The target is an SseB N-terminal domain-containing protein from Pseudomonadota. Its site spans helices, strands and loops, with a small hydrophobic patch set among acidic side chains.

Target sequence: MTATEARNELEAKILEAQEGRITSDDLLQTLMGSQVFMPVQDEKAPVLNVQRSTRAQPLVLSAEEGTPILVLFSSPERAKPFLVDYPGFTGGILESFKWVLQNMGSGYGIMLNPDSEVGFDMEPETVQDLIRQLADSETQH

Starting antibody Fv: VH: QVQLVQSGAEVKKPGSSVKVSCKASGGTFEDYGYHWVRQAPGQGLEWIGRIQVSLDKTNYNQKFKGRATITADKSTSTAYMELSSLRSEDTAVYYCARSYYLNPSYQDYWGQGTLVTVSS VL: QIQLTQSPSSLSASVGDRVTITCSASSSVRRIYWYQQKPGKAPKAWIYYTSRLASGVPSRFSGSGSGTDYTLTISSLQPEDFATYYCQQYSTGQRTFGGGTKVEIK

Numbering is sequential along each chain, and binder residues carry a VH or VL label. All structures and binding outcomes here are computed predictions, not assay results. Each variant is compared with the reference, the best design so far, which is initially the starting Fv.

## Trial 1: VL Arg30Tyr

VL Arg30, in CDR-L1, lies against target Met111 and forms a salt bridge with target Asp115. In the complex, Arg30Tyr is predicted to reduce affinity. The tyrosine keeps the methionine contact and reaches target Leu61, but loses the bridge. A rigid, neutral ring may suit this spot less than a flexible cation.

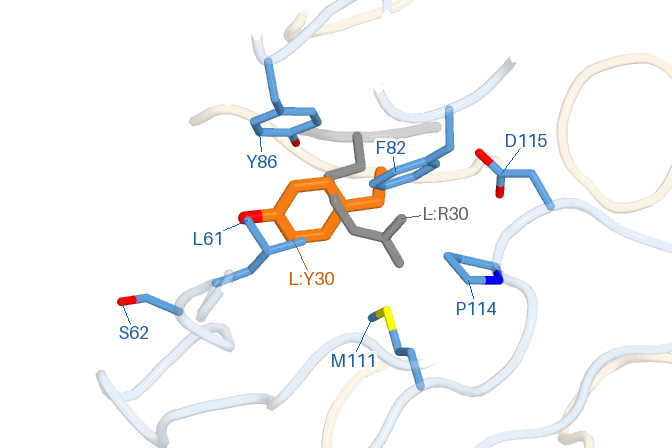
VL Arg30Tyr near target Leu61, Met111 and Asp115, with the old side chain gray, the new one orange and target residues blue. Only one of the repeated predictions is pictured each time, with dashes for its possible hydrogen bonds; only those that persist from model to model count as bonds in the text.

## Trial 2: VH Asp31Ala, VH Gln52His, VL Tyr90Asn

VH Asp31, in CDR-H1, hydrogen-bonds to the backbone and side chain of target Ser24, while VH Gln52 and VL Tyr90 only graze target Glu123. Swapped into the reference, these edits severely impair predicted binding. No reliable pose emerges. Losing the aspartate's hydrogen bonds is a plausible cause, but the effects cannot be separated.

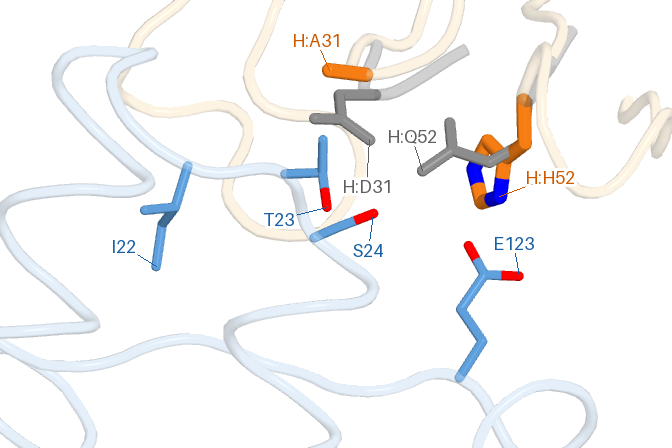
VH Asp31Ala and Gln52His, laid onto the reference pose, near target Ser24 and Glu123.

## Trial 3: VL Arg31His

VL Arg31, in CDR-L1, forms salt bridges with target Asp115 and Asp121. Computed against the reference, Arg31His is strongly negative for binding. The histidine just brushes target Asp115; shorter and mostly uncharged, it probably cannot replace those bridges.

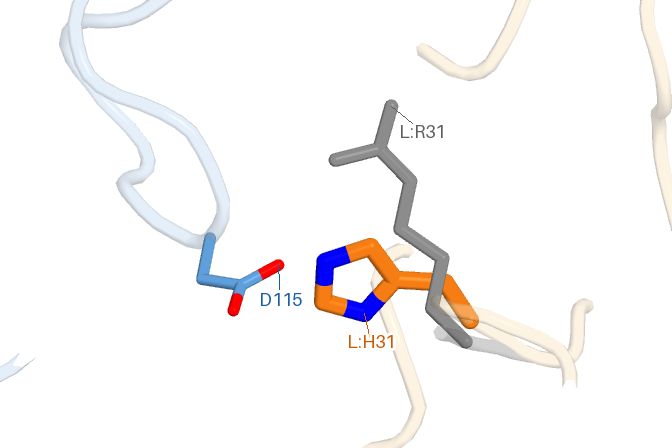
VL Arg31His beside target Asp115, with the old binder laid onto the new pose.

## Trial 4: VH Leu102Glu

VH Leu102, in CDR-H3, nestles against target Ser24, Leu28 and Phe120, and its backbone hydrogen-bonds to that of target Asp121. Next to the reference, the Leu102Glu variant is predicted to bind far worse. Its placement is uncertain, but the likely cost is burying a carboxylate in a hydrophobic patch with acidic neighbours.

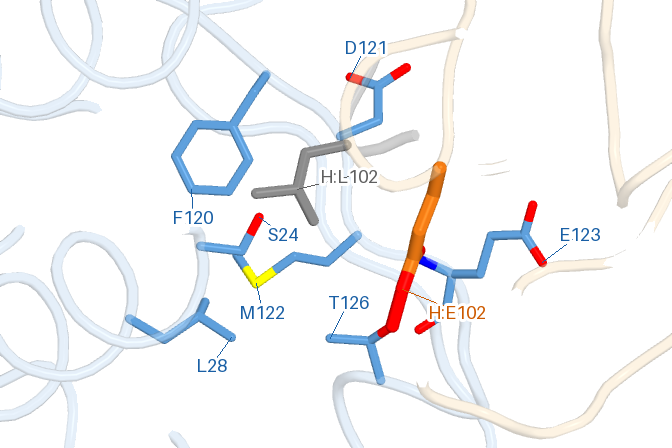
VH Leu102Glu among target Ser24, Leu28, Phe120 and Asp121.

## Trial 5: VH Lys57Thr, VH Tyr106Trp, VL Arg52Lys

VH Lys57, in CDR-H2, pairs with target Glu123 and Glu125. VH Tyr106 has no persistent target contact, and VL Arg52 skims target Asp115 and Glu117. Assessed against the reference, the variant's predicted binding is far worse. There is no dependable pose to inspect. Removing a positive charge beside the glutamates may contribute, though no edit is isolated.

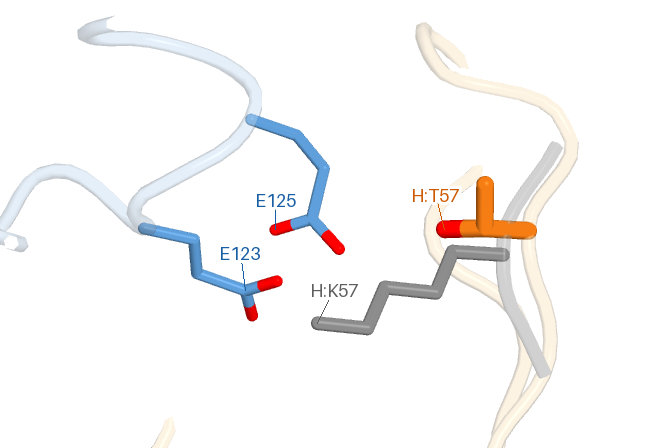
VH Lys57Thr, laid onto the reference pose, near target Glu123 and Glu125.

## Trial 6: VH Asp31Tyr, VL Arg30Tyr, VL Arg31Gly

VH Asp31 holds target Ser24, both VL arginines pair with target Asp115, and VL Arg31 also reaches target Asp121. The calculation for these edits gives much weaker binding. The complex has no well-defined arrangement, perhaps because both chains lose polar anchors at once.

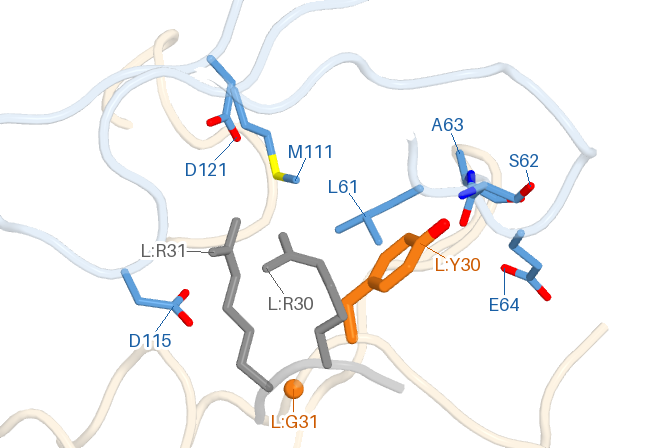
VL Arg30Tyr and Arg31Gly, laid onto the reference pose, near target Met111, Asp115 and Asp121.

## Trial 7: VL Arg31Tyr

Here tyrosine alone replaces the arginine bridging target Asp115 and Asp121. In the modelled complex, this is a strongly affinity-reducing edit. No trustworthy pose shows what the ring does. In this background, the rest of the interface apparently cannot make up for the missing salt bridges.

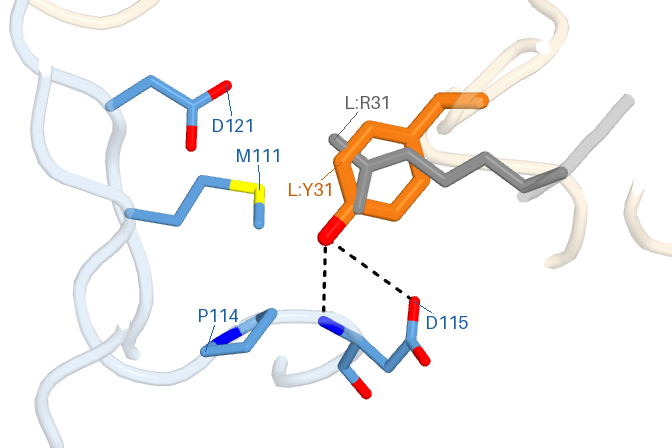
VL Arg31Tyr near target Met111, Pro114, Asp115 and Asp121.

## Trial 8: VL Arg95Trp

VL Arg95, in CDR-L3, makes no lasting contact with the target. Introduced into the reference, Arg95Trp boosts predicted binding and is carried forward.

The tryptophan has no stable target contact either, but CDR-H3 gains packing: VH Tyr101 meets target Thr126, VH Leu102 meets target Leu27, and VH Pro104 meets target Glu123. Salt bridges from VH Lys57 to target Glu123 and from VL Arg30 to target Asp115 disappear. The benefit seems indirect, perhaps through how CDR-H3 is seated.

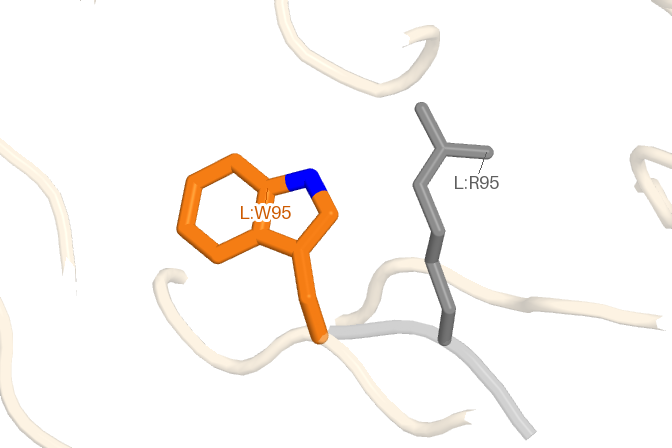
VL Arg95Trp, with no target residue close enough to draw.

## Trial 9: VH Tyr100Asp

In the new reference, VH Tyr100 of CDR-H3 rests on target Ser24. The computed effect of Tyr100Asp on binding is strongly negative. The aspartate hydrogen-bonds to that serine, but the pose shifts and VH Asp31 loses its own bonds to it. New contacts, including VL Tyr49 with target Gln18 and Gly119, do not compensate. The ring probably helps keep the binder in register.

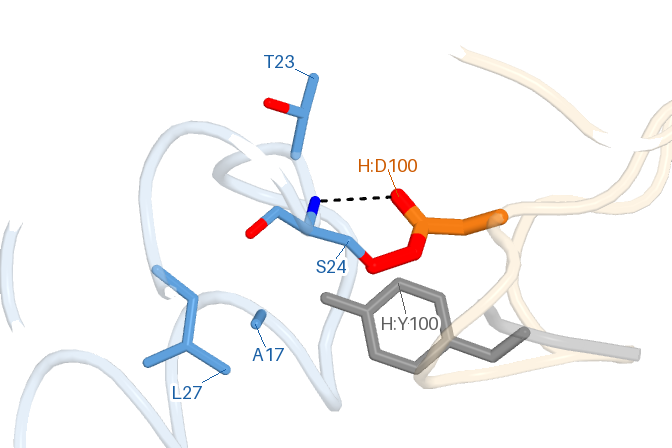
VH Tyr100Asp near target Ala17, Thr23, Ser24 and Leu27.

## Trial 10: VH Asn103Asp

VH Asn103, in CDR-H3, lightly touches target Asp121. Compared with the reference, the Asn103Asp variant is expected to bind far worse. No convincing pose is found. Because the shape hardly changes, repulsion from the target's aspartate is a reasonable suspect.

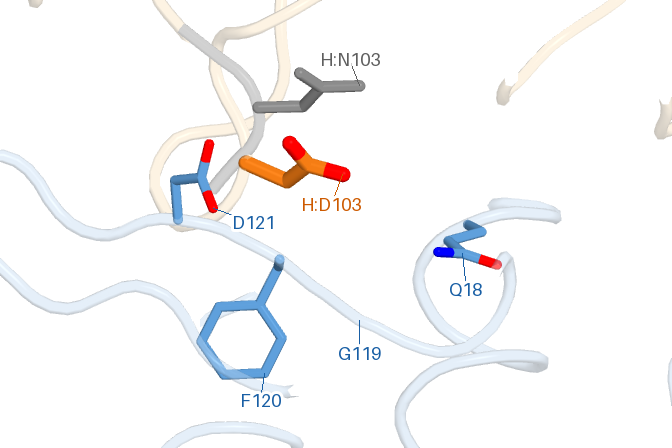
VH Asn103Asp near target Gln18, Gly119, Phe120 and Asp121.

## Trial 11: VH Tyr101Ile

VH Tyr101, also in CDR-H3, lies across target Ser24, Leu28 and Thr126. Weighed against the reference, Tyr101Ile has better predicted binding, and it is kept alongside VL Trp95. The isoleucine only grazes target Ser24, Asp121 and Thr126, and VH Leu102 loses its packing against that serine. These contacts do not explain the gain.

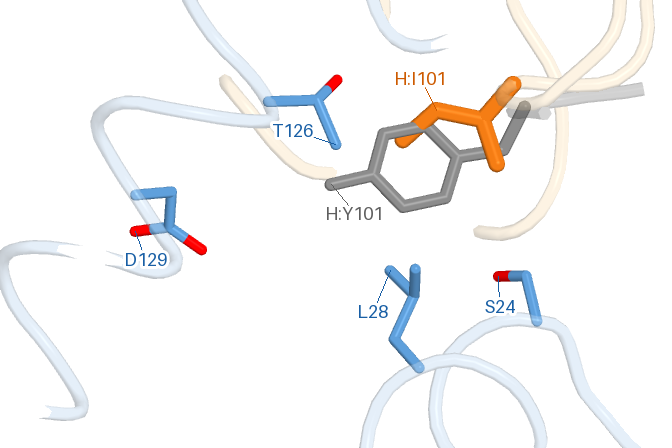
VH Tyr101Ile near target Ser24, Leu28, Thr126 and Asp129.

## Trial 12: VH Asp31Tyr

VH Asp31 now sits against target Thr23 and Ser24, still hydrogen-bonding to the serine. For Tyr31 in its place, the computed result is much weaker binding. The binder cannot be placed reliably. A bulky phenol probably cannot reproduce the compact carboxylate's hydrogen bonds.

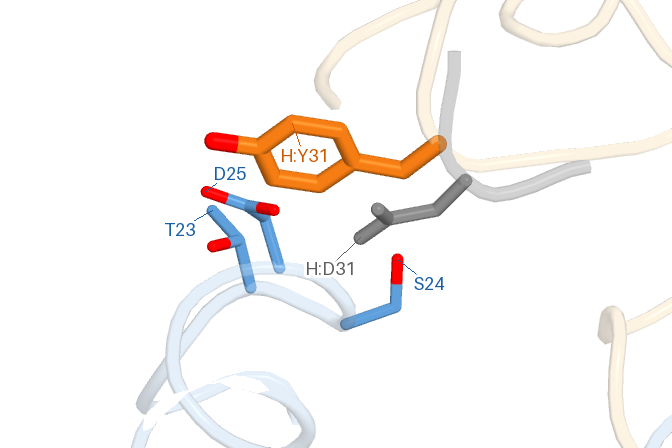
VH Asp31Tyr, laid onto the reference pose, near target Thr23, Ser24 and Asp25.

## Trial 13: VH Tyr100Ala

This edit removes the VH Tyr100 ring that leans on target Ser24. For the bound Fv, it is predicted to lower affinity sharply. Alanine makes no sustained target contact, VH Asp31 loses a hydrogen bond to target Ser24, and VL Arg52 loses a salt bridge with target Glu117. As with aspartate here, removing the ring seems to unsettle the wider interface.

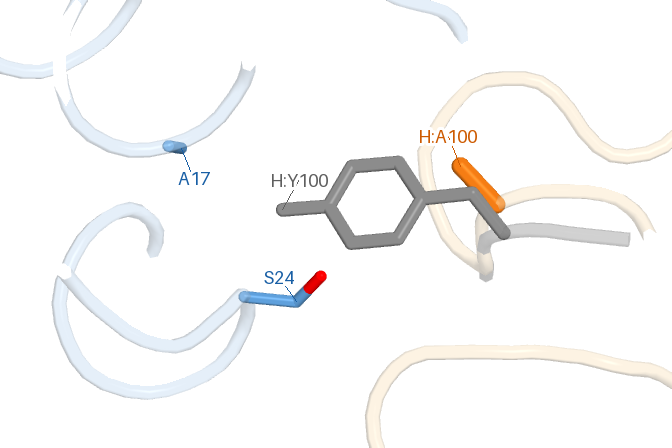
VH Tyr100Ala near target Ala17 and Ser24.

## Trial 14: VH Leu55Tyr, VH Tyr100Phe, VL Arg31Tyr

VH Leu55, in CDR-H2, contacts target Glu125 and Asp129, and VH Tyr100 rests on target Ser24. VL Arg31 lies along target Met111 and bridges target Asp115 and Asp121. Placed in the reference together, these edits improve predicted binding, and all are kept.

VH Tyr55 packs against target Glu125 and Thr126, hydrogen-bonding to the threonine. VH Phe100 covers target Ala17 and Ser24, suggesting that the ring matters more than the hydroxyl. VL Tyr31 hydrogen-bonds to the backbone and side chain of target Asp115. That edit fares very badly alone in trial 7, so its effect may depend on context, or its companions may outweigh its cost. No single edit can take the credit.

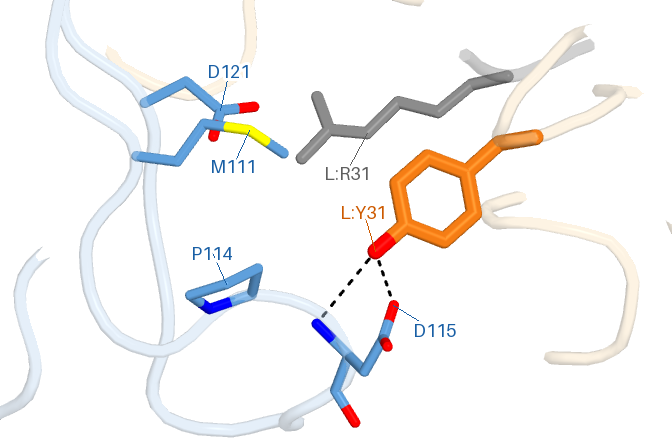
VL Arg31Tyr beside target Met111, Pro114, Asp115 and Asp121.

## What the target wants

The trial 14 variant ranks best overall, with far better predicted binding than the start and a confidently modelled interface. It carries VH Leu55Tyr, Tyr100Phe and Tyr101Ile, with VL Arg31Tyr and Arg95Trp.

Its sequence: VH: QVQLVQSGAEVKKPGSSVKVSCKASGGTFEDYGYHWVRQAPGQGLEWIGRIQVSYDKTNYNQKFKGRATITADKSTSTAYMELSSLRSEDTAVYYCARSFILNPSYQDYWGQGTLVTVSS VL: QIQLTQSPSSLSASVGDRVTITCSASSSVRYIYWYQQKPGKAPKAWIYYTSRLASGVPSRFSGSGSGTDYTLTISSLQPEDFATYYCQQYSTGQWTFGGGTKVEIK

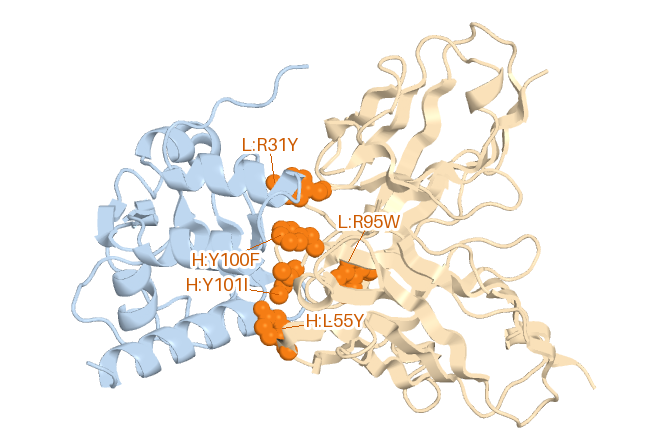
The whole final complex, with the target pale blue, the binder pale orange and side chains that differ from the start as orange spheres.

The predictions favor a hydrophobic CDR-H3 centre: leucine at VH 102 against target Leu27, Leu28 and Phe120, and an aromatic ring at VH 100 over target Ala17 and Ser24. They also prefer isoleucine at VH 101 and tryptophan at VL 95, though direct contacts explain neither.

Around that centre, they favor well-placed polar partners: VH Asp31 for target Ser24, and VH Arg50 and Lys57 for target Glu123 and Glu125, although neither basic residue is tested alone. Arginine is preferred to tyrosine at VL 30. VL 31 appears to need a side chain that engages target Asp115, with tyrosine there, as at VH 55, supported only in combination.

The predictions argue against acidic residues at VH 100, 102 and 103, removing the ring at VH 100, a bulky ring at VH 31, and replacing VL Arg31 on its own in the starting background.